# Mutating a nanobody against an SH3-like domain-containing protein

The target is a 5'-3' exoribonuclease 1 SH3-like domain-containing protein from Actinomycetota.

Target sequence, possibly a single domain: MTEHVDKELNVRDRVINLVDLPGVPAGTAGRVILKNGFDWIRYRVLFDTGAVNGTDVGSLNRAQLTLVNKKGLPV

Starting nanobody, numbered sequentially rather than by an antibody scheme: QVQLVESGGGSVQAGGSLRLSCAASGQTSNIDELGWFRQAPGKEREGVAALGTYTGNTYYADSVKGRFTVSLDNAKNTVYLQMNSLKPEDTALYYCAAEDPVAGYYYGTYEYQYWGQGTQVTVSA

The predicted pose of the binder on its target:
């Protein structure tokens, strides 16, 4: 059985959200635009929701996001 | 503009409890995180706890995990810090801070733009 080890995300990484967020249904593609914190790491993602300039959600933890490739598939 | 007003500080013996409050007012609709920080004399300011206002995610420094709880009353725009099993090492000036991504764009920083004046917590042995 392959263990899942969630690596830290970096700015510009492609992600999808695993939970519903305000205005962002689960499974929506986005890009990490900010990685905050030293004591605890939080992410800000710009999601492609179709809104003008996308939908920006901050204070996301790693467990709420899946890193994907440019085809939108988990890596 | 956002105004943050802390309350609930005071003096307590070790093992005791305190509950801090931080009321946010003004242009609060874009605030996406509220946090508690502390600074003891001669030390750097450090993060204590934070809460994502839209996500509900909570974050804690290792030194307070299991003893402190952050929570939000959405109706009152008030974040709380319940501090249990207090130790003399928790003595510090406690600050509330707010992160607003719109203000971050204008000021060139995406981390905590608004700060309260602080409330003193003193824990005696």
């Amino acid at each position: 059985m392959t263990e899942h080890v969630d690596k830290e995300l970096n700015v510009r990484d492609r992600v999808i959200n695993l939970v519903d967020l305000p205005g962002v249904p689960a499974g929506t593609a986005g890009r990490v635009i900010l990685k905050n914190g030293f004591d605890w790491i939080r992410y800000r993602v710009l999601f492609d929701t179709g809104a003008v300039n996308g939908t920006d959600v901050g204070s996301l933890n790693r467990a709420q996001l899946t890193l994907v490739n440019k085809k939108g598939l988990p890596v | 503009q956002v105004q943050l007003v802390e309350s609930g500080g005071g003096s307590v013996q070790a093992g005791g409890s305190l509950r801090l409050s931080c009321a946010a007012s003004g242009q609060t609709s874009n605030i996406d995180e509220l946090g508690w920080f502390r600074q003891a004399p001669g030390k750097e300011r450090e993060g204590v706890a934070a809460l994502g206002t839209y996500t509900g995610n909570t974050y804690y420094a290792d030194s307070v995990k299991g003893r402190f709880t952050v929570s939000l009353d959405n109706a009152k725009n008030t974040v709380y810090l319940q501090m249990n099993s207090l130790k003399p090492e928790d003595t510090a000036l406690y600050y509330c801070a707010a992160e607003d991504p719109v203000a971050g764009y204008y000021y060139g920083t995406y981390e905590y733009q608004y700060w309260g004046q602080g409330t003193q917590v003193t824990v005696s042995a």

Every structure and every effect on binding described here is a computer prediction, not a measurement.

## The nanobody's three binding loops

What happens with Gly52Asp + Tyr54Arg + Glu111Asp, two mutations in CDR2 and one in CDR3? The parent, here the starting nanobody, has no reliable placement on the target, so its residues have no known partners. Predicted binding is reduced. The mutant cannot be placed either, and the parent stays.

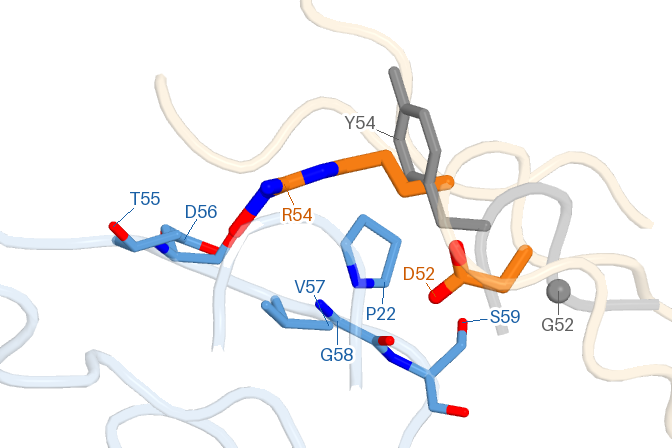
Tyr54Arg and Gly52Asp with target Pro22 and Thr55 to Ser59; old side chains are gray, new ones orange and target residues blue. Each close-up shows one of several predicted models, with close polar atoms joined by dashes; the text counts only contacts that most of the models share.

How does Asn57Leu + Tyr59Trp fare, making two CDR2 side chains more hydrophobic? It is expected to hurt. Such groups pay off when buried against a matching surface, but no dependable binding mode appears.

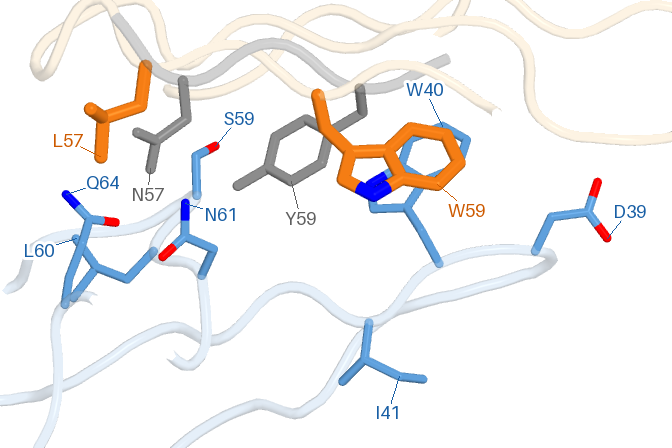
Tyr59Trp and Asn57Leu with target residues including Trp40, Ser59 and Asn61.

What about Asp32Tyr + Tyr59Arg, which removes an acid from CDR1 and adds a base to CDR2? Predicted binding falls. With the placement still uncertain, neither mutation can be singled out.

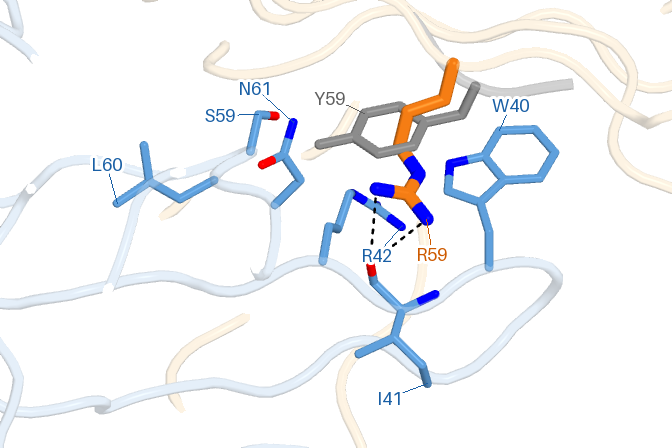
Tyr59Arg with target Trp40, Arg42, Ser59 and Asn61.

Suppose CDR2 loses one aromatic ring and gains another elsewhere, as in Tyr54Leu + Asn57Trp? This is expected to hurt, and there are no trustworthy contacts to explain why.

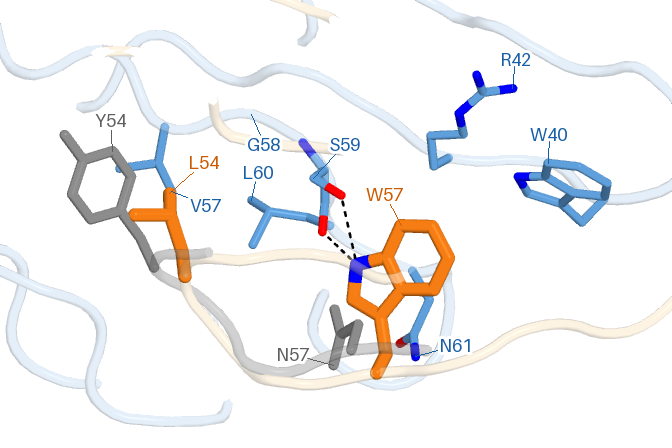
Asn57Trp and Tyr54Leu with target Trp40, Arg42 and Val57 to Asn61.

What follows from Gly52Asn + Tyr110His, which puts polar groups in CDR2 and CDR3? Predicted binding is reduced. Both new side chains can form hydrogen bonds, but the model settles on no partners for them.

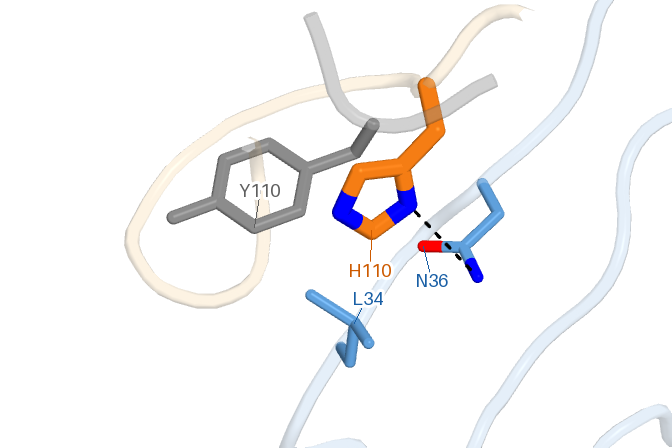
Tyr110His with target Leu34 and Asn36, the parent overlaid on the mutant's pose.

How does Gly52Arg do alone, placing a long, positive side chain where CDR2 had none? It is expected to hurt. The position may lack room or need glycine's flexibility, though without a firm pose that is a guess.

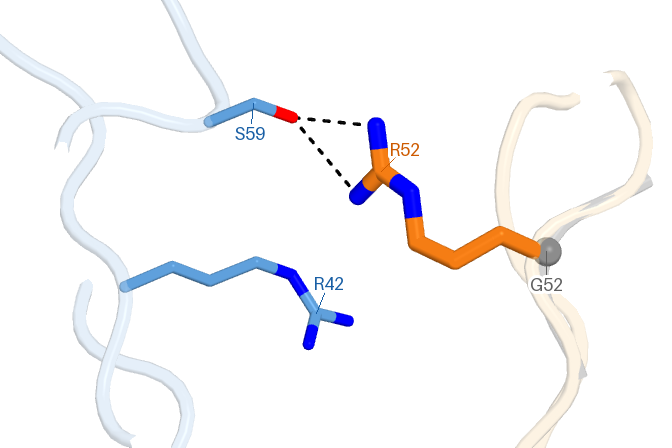
Gly52Arg with target Arg42 and Ser59, the parent overlaid on the mutant's pose.

What of Glu33Leu + Ala50Lys + Gly52Lys, which removes a CDR1 acid and adds two lysines to CDR2? Predicted binding drops, and the mutant remains unplaced. The shift toward positive charge may be unwelcome, but size changes too.

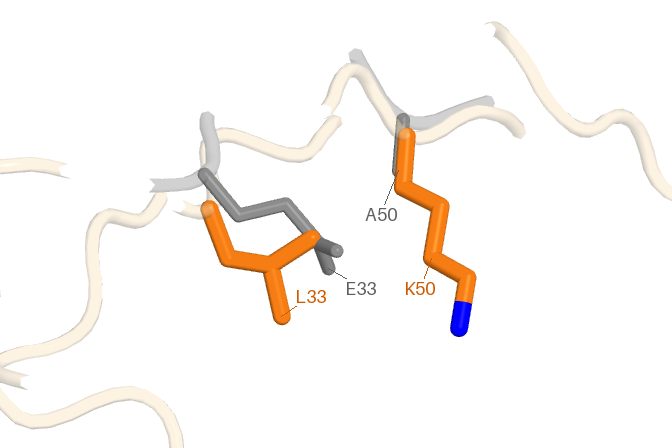
Glu33Leu and Ala50Lys, the parent overlaid on the mutant's pose, with no target residue near enough to draw.

Does Asp32Glu + Thr55Gly, lengthening a CDR1 acid and removing a CDR2 side chain, make a difference? The pair is expected to hurt despite preserving charge. No convincing interface emerges to supply a reason.

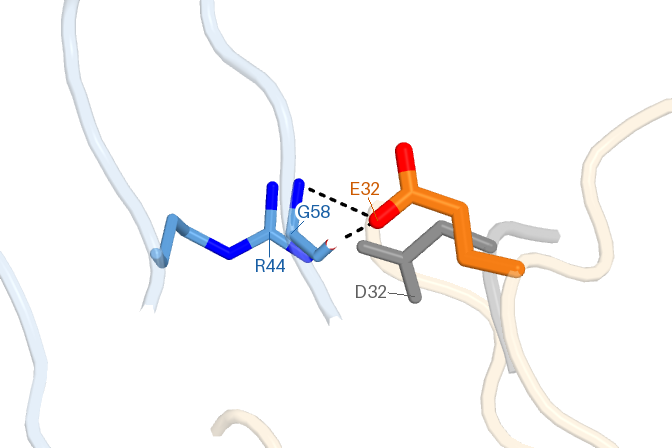
Asp32Glu with target Arg44 and Gly58.

What does Glu111Asp do by itself, shortening a CDR3 acid by one carbon? Predicted binding is essentially unchanged, and the placement stays unresolved. The parent keeps its glutamate.

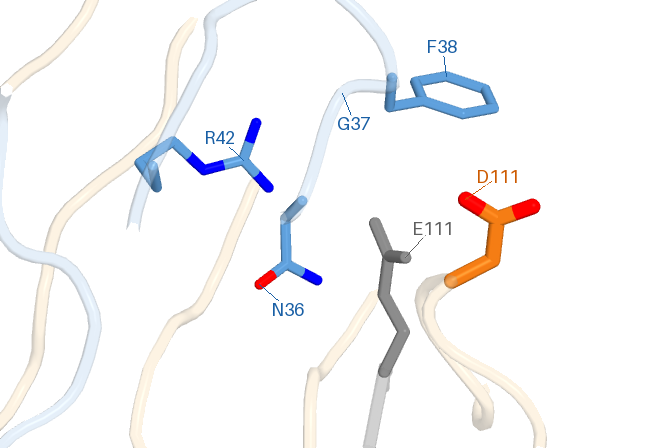
Glu111Asp with target Asn36, Gly37, Phe38 and Arg42.

And next door in CDR3, where Tyr110Leu swaps a ring for a branched hydrocarbon? This is expected to make little difference and is not kept. A neutral result in an unplaced binder says little about what the position needs in a complex.

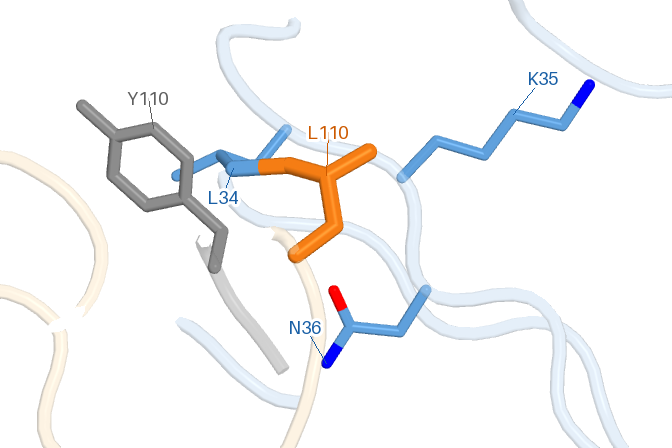
Tyr110Leu with target Leu34, Lys35 and Asn36, the parent overlaid on the mutant's pose.

How does CDR2 respond to Tyr59Asp, a small acid in place of a ring? Predicted binding is reduced. Losing nonpolar surface could be the cause, although the more hydrophobic tryptophan also belonged to a losing mutant, and neither has a reliable pose.

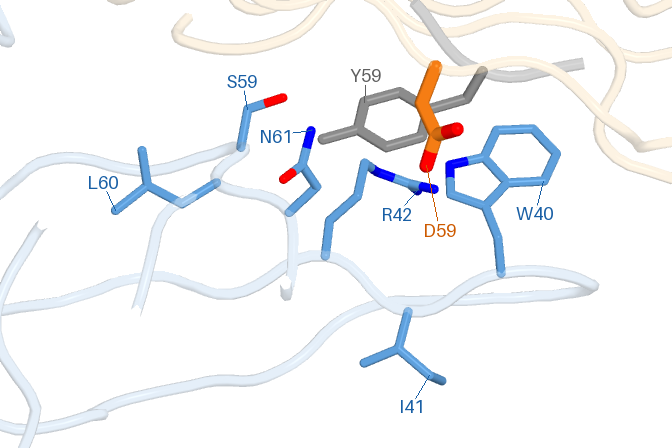
Tyr59Asp with target Trp40, Arg42, Ser59 and Asn61.

What comes of Gly52Leu + Pro101Ala, in CDR2 and CDR3? The combination is expected to hurt. Glycine and proline both influence loop shape, so either replacement could matter, and no clear pose separates them.

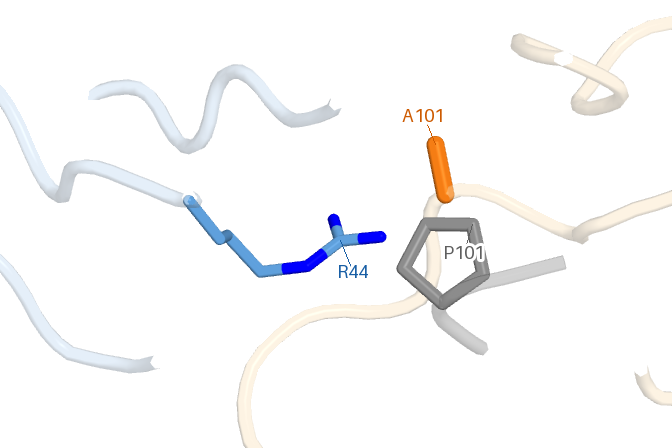
Pro101Ala with target Arg44.

Does enlarging a CDR2 ring with Tyr54Trp change anything? Predicted binding stays about the same. The complex is still undefined, and the starting nanobody remains the parent.

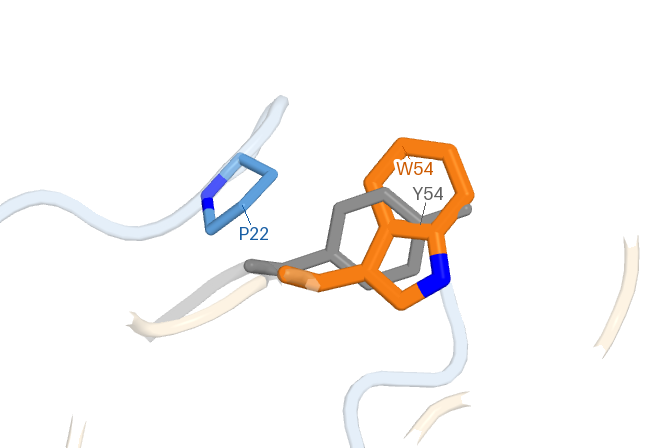
Tyr54Trp with target Pro22.

What about Tyr54Arg + Glu99Tyr, which adds a base to CDR2 and trades a CDR3 acid for a ring? Predicted binding is improved, and this mutant becomes the parent. It can now be placed on the target: Arg54 grazes target Pro22, while Tyr99 lightly meets target Leu34 and Asn36.

A ring plausibly suits that uncharged patch better than a carboxylate does. Still, these contacts are faint, and neither mutation is tested alone, so the credit stays with the pair.

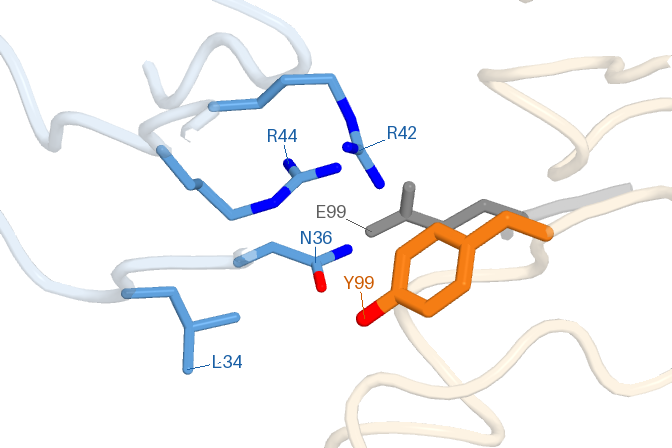
Glu99Tyr with target Leu34, Asn36, Arg42 and Arg44.

## Around the target's Ser59 and Trp40

The new parent's Gly52 just brushes target Ser59, so what does Gly52Asp do there? It is expected to hurt badly, and the model no longer places the binder reliably. Perhaps this arrangement cannot accommodate a charged side chain so near the target. The parent is retained.

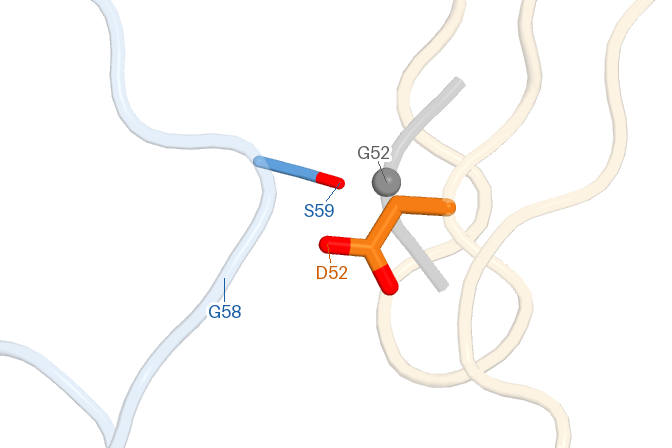
Gly52Asp with target Gly58 and Ser59.

What happens with Gly52Asp + Tyr59Leu + Glu111Asp? Besides Gly52's light contact, the parent has Tyr59 lying against target Trp40, Arg42 and Asn61 and hydrogen bonding to the backbone of target Ser59. Its Glu111 has no lasting partner. Predicted binding is greatly improved, and all three mutations pass into the new parent.

The binder shifts on the target. Asp52 rests against target Gly58 and hydrogen bonds to that residue's backbone, while its own backbone bonds to target Ser59. Leu59 sits against target Trp40, Ser59 and Asn61. Asp111 touches target Gly37 and makes a backbone hydrogen bond with target Asn36.

Unmutated residues change partners too. Binder Glu33 gains a hydrogen bond to the backbone of target Ser59, binder Thr55 reaches target Pro22, and framework Phe37 moves from target Phe38 to Trp40. Binder Asn57 loses its bond to target Gln64, and binder Pro101 leaves target Arg44.

Since Gly52Asp alone is so damaging in the same parent, its effect depends on its companions. One possibility is that the smaller Leu59 permits a shift that gives Asp52 partners, but Asp111 may also contribute.

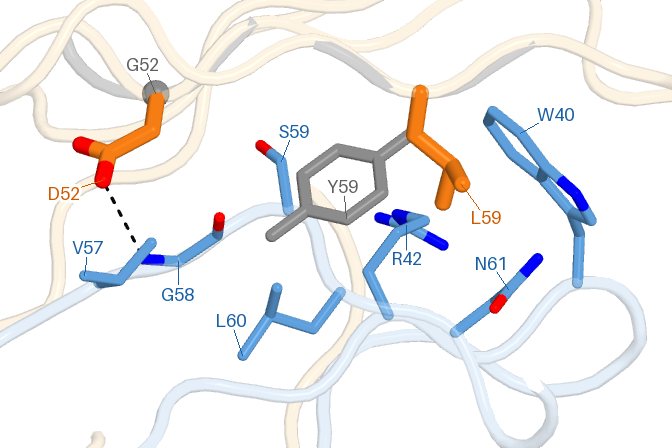
Tyr59Leu and Gly52Asp with target Trp40, Arg42 and Val57 to Asn61, the parent overlaid on the mutant's pose.

The binder's Ala50, in CDR2, nestles against target Trp40 and Arg42, so how does Ala50Tyr fare? Predicted binding is sharply reduced, and the complex loses its well-defined pose. A methyl group probably fills the available space already, leaving a ring to push the surfaces apart. Alanine stays.

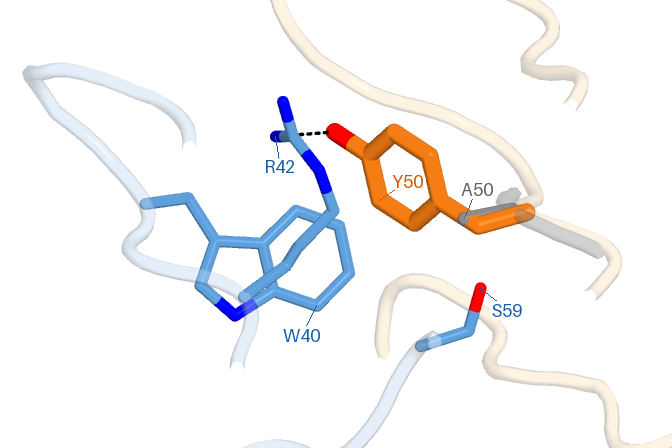
Ala50Tyr with target Trp40, Arg42 and Ser59.

## Around the target's Pro22 and Val57

What is the effect of Thr55Ser, which removes a methyl group from a CDR2 residue touching target Pro22 and Val57? It is expected to help, and the mutant becomes the parent. Ser55 keeps both partners, while binder Tyr112 loses a hydrogen bond to target Arg42. The contacts do not explain the gain, though a smaller side chain may sit more easily here.

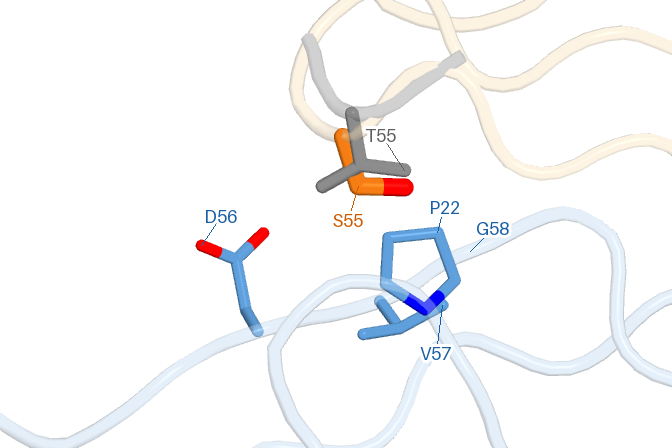
Thr55Ser with target Pro22, Asp56, Val57 and Gly58.

How about Asp32Met + Ser55Tyr + Tyr110Phe, spanning all three loops? In the parent, Asp32 lies against target Arg44, forming a salt bridge and a backbone hydrogen bond. Ser55 touches target Pro22 and Val57, and Tyr110 leans on target Leu34 while bonding backbone to backbone with target Gly37. Predicted binding is reduced, so the parent stays.

Met32 keeps the packing and backbone bond but cannot form the salt bridge. Tyr55 leaves target Pro22 and lies along target Thr55, Asp56 and Val57, while Phe110 preserves both of tyrosine's contacts. A close approach of like charges between binder Arg54 and target Arg44 also disappears. The lost salt bridge and the bulk at binder position 55 are plausible causes, but neither is isolated.

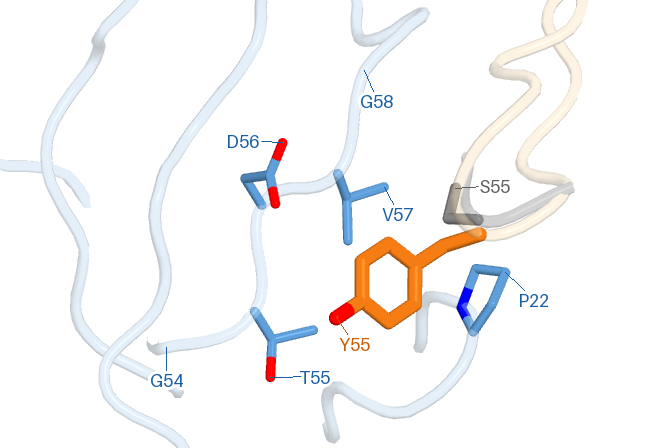
Ser55Tyr with target Pro22 and Gly54 to Gly58.

## The whole interface

The best design carries Gly52Asp + Tyr54Arg + Thr55Ser + Tyr59Leu + Glu99Tyr + Glu111Asp. Its predicted binding is far better than that of the starting nanobody, and its interface is modelled with confidence.

Its sequence is: QVQLVESGGGSVQAGGSLRLSCAASGQTSNIDELGWFRQAPGKEREGVAALDTRSGNTLYADSVKGRFTVSLDNAKNTVYLQMNSLKPEDTALYYCAAYDPVAGYYYGTYDYQYWGQGTQVTVSA

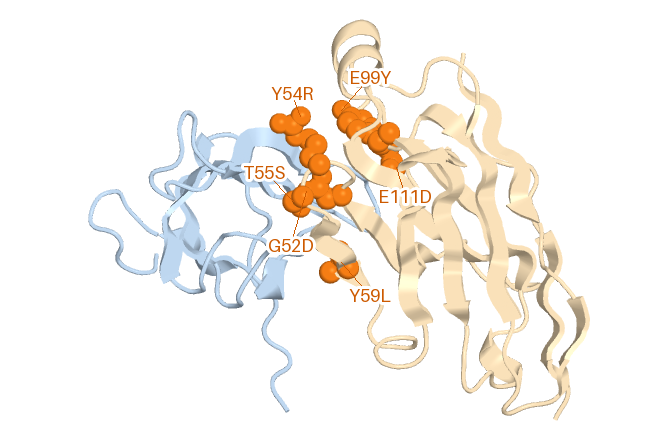
The complete complex, target in pale blue and binder in pale orange, with side chains that differ from the start as orange spheres.

The predictions favor acids facing the target's two strand arginines. Binder Asp32 and Asp52 form salt bridges with target Arg44, and binder Glu33 and Asp111 with target Arg42. Binder Arg54 pairs with target Asp56. The target's Gly58 and Ser59 call for hydrogen-bonding partners, supplied by binder Glu33, Asp52 and Asn57.

Around target Trp40, the models favor nonpolar side chains that fit: the binder's Phe37, small Ala50 and medium-sized Leu59. A small residue at binder position 55 suits target Pro22 and Val57. The binder's Tyr99 and Tyr110 cover target Leu34 with their rings, and its Tyr112 lies against target Arg42.

The predictions argue against bulk at binder position 50 and, less firmly, against a large residue at 55 or removing the acids at 32 and 33. Two like-charge pairs remain as possible weaknesses: binder Arg54 near target Arg44, and framework Glu44 near target Asp39. Avoid replacing binder Gly52 in isolation, since the predictions favor aspartate there only in a design that also carries Leu59 and Asp111.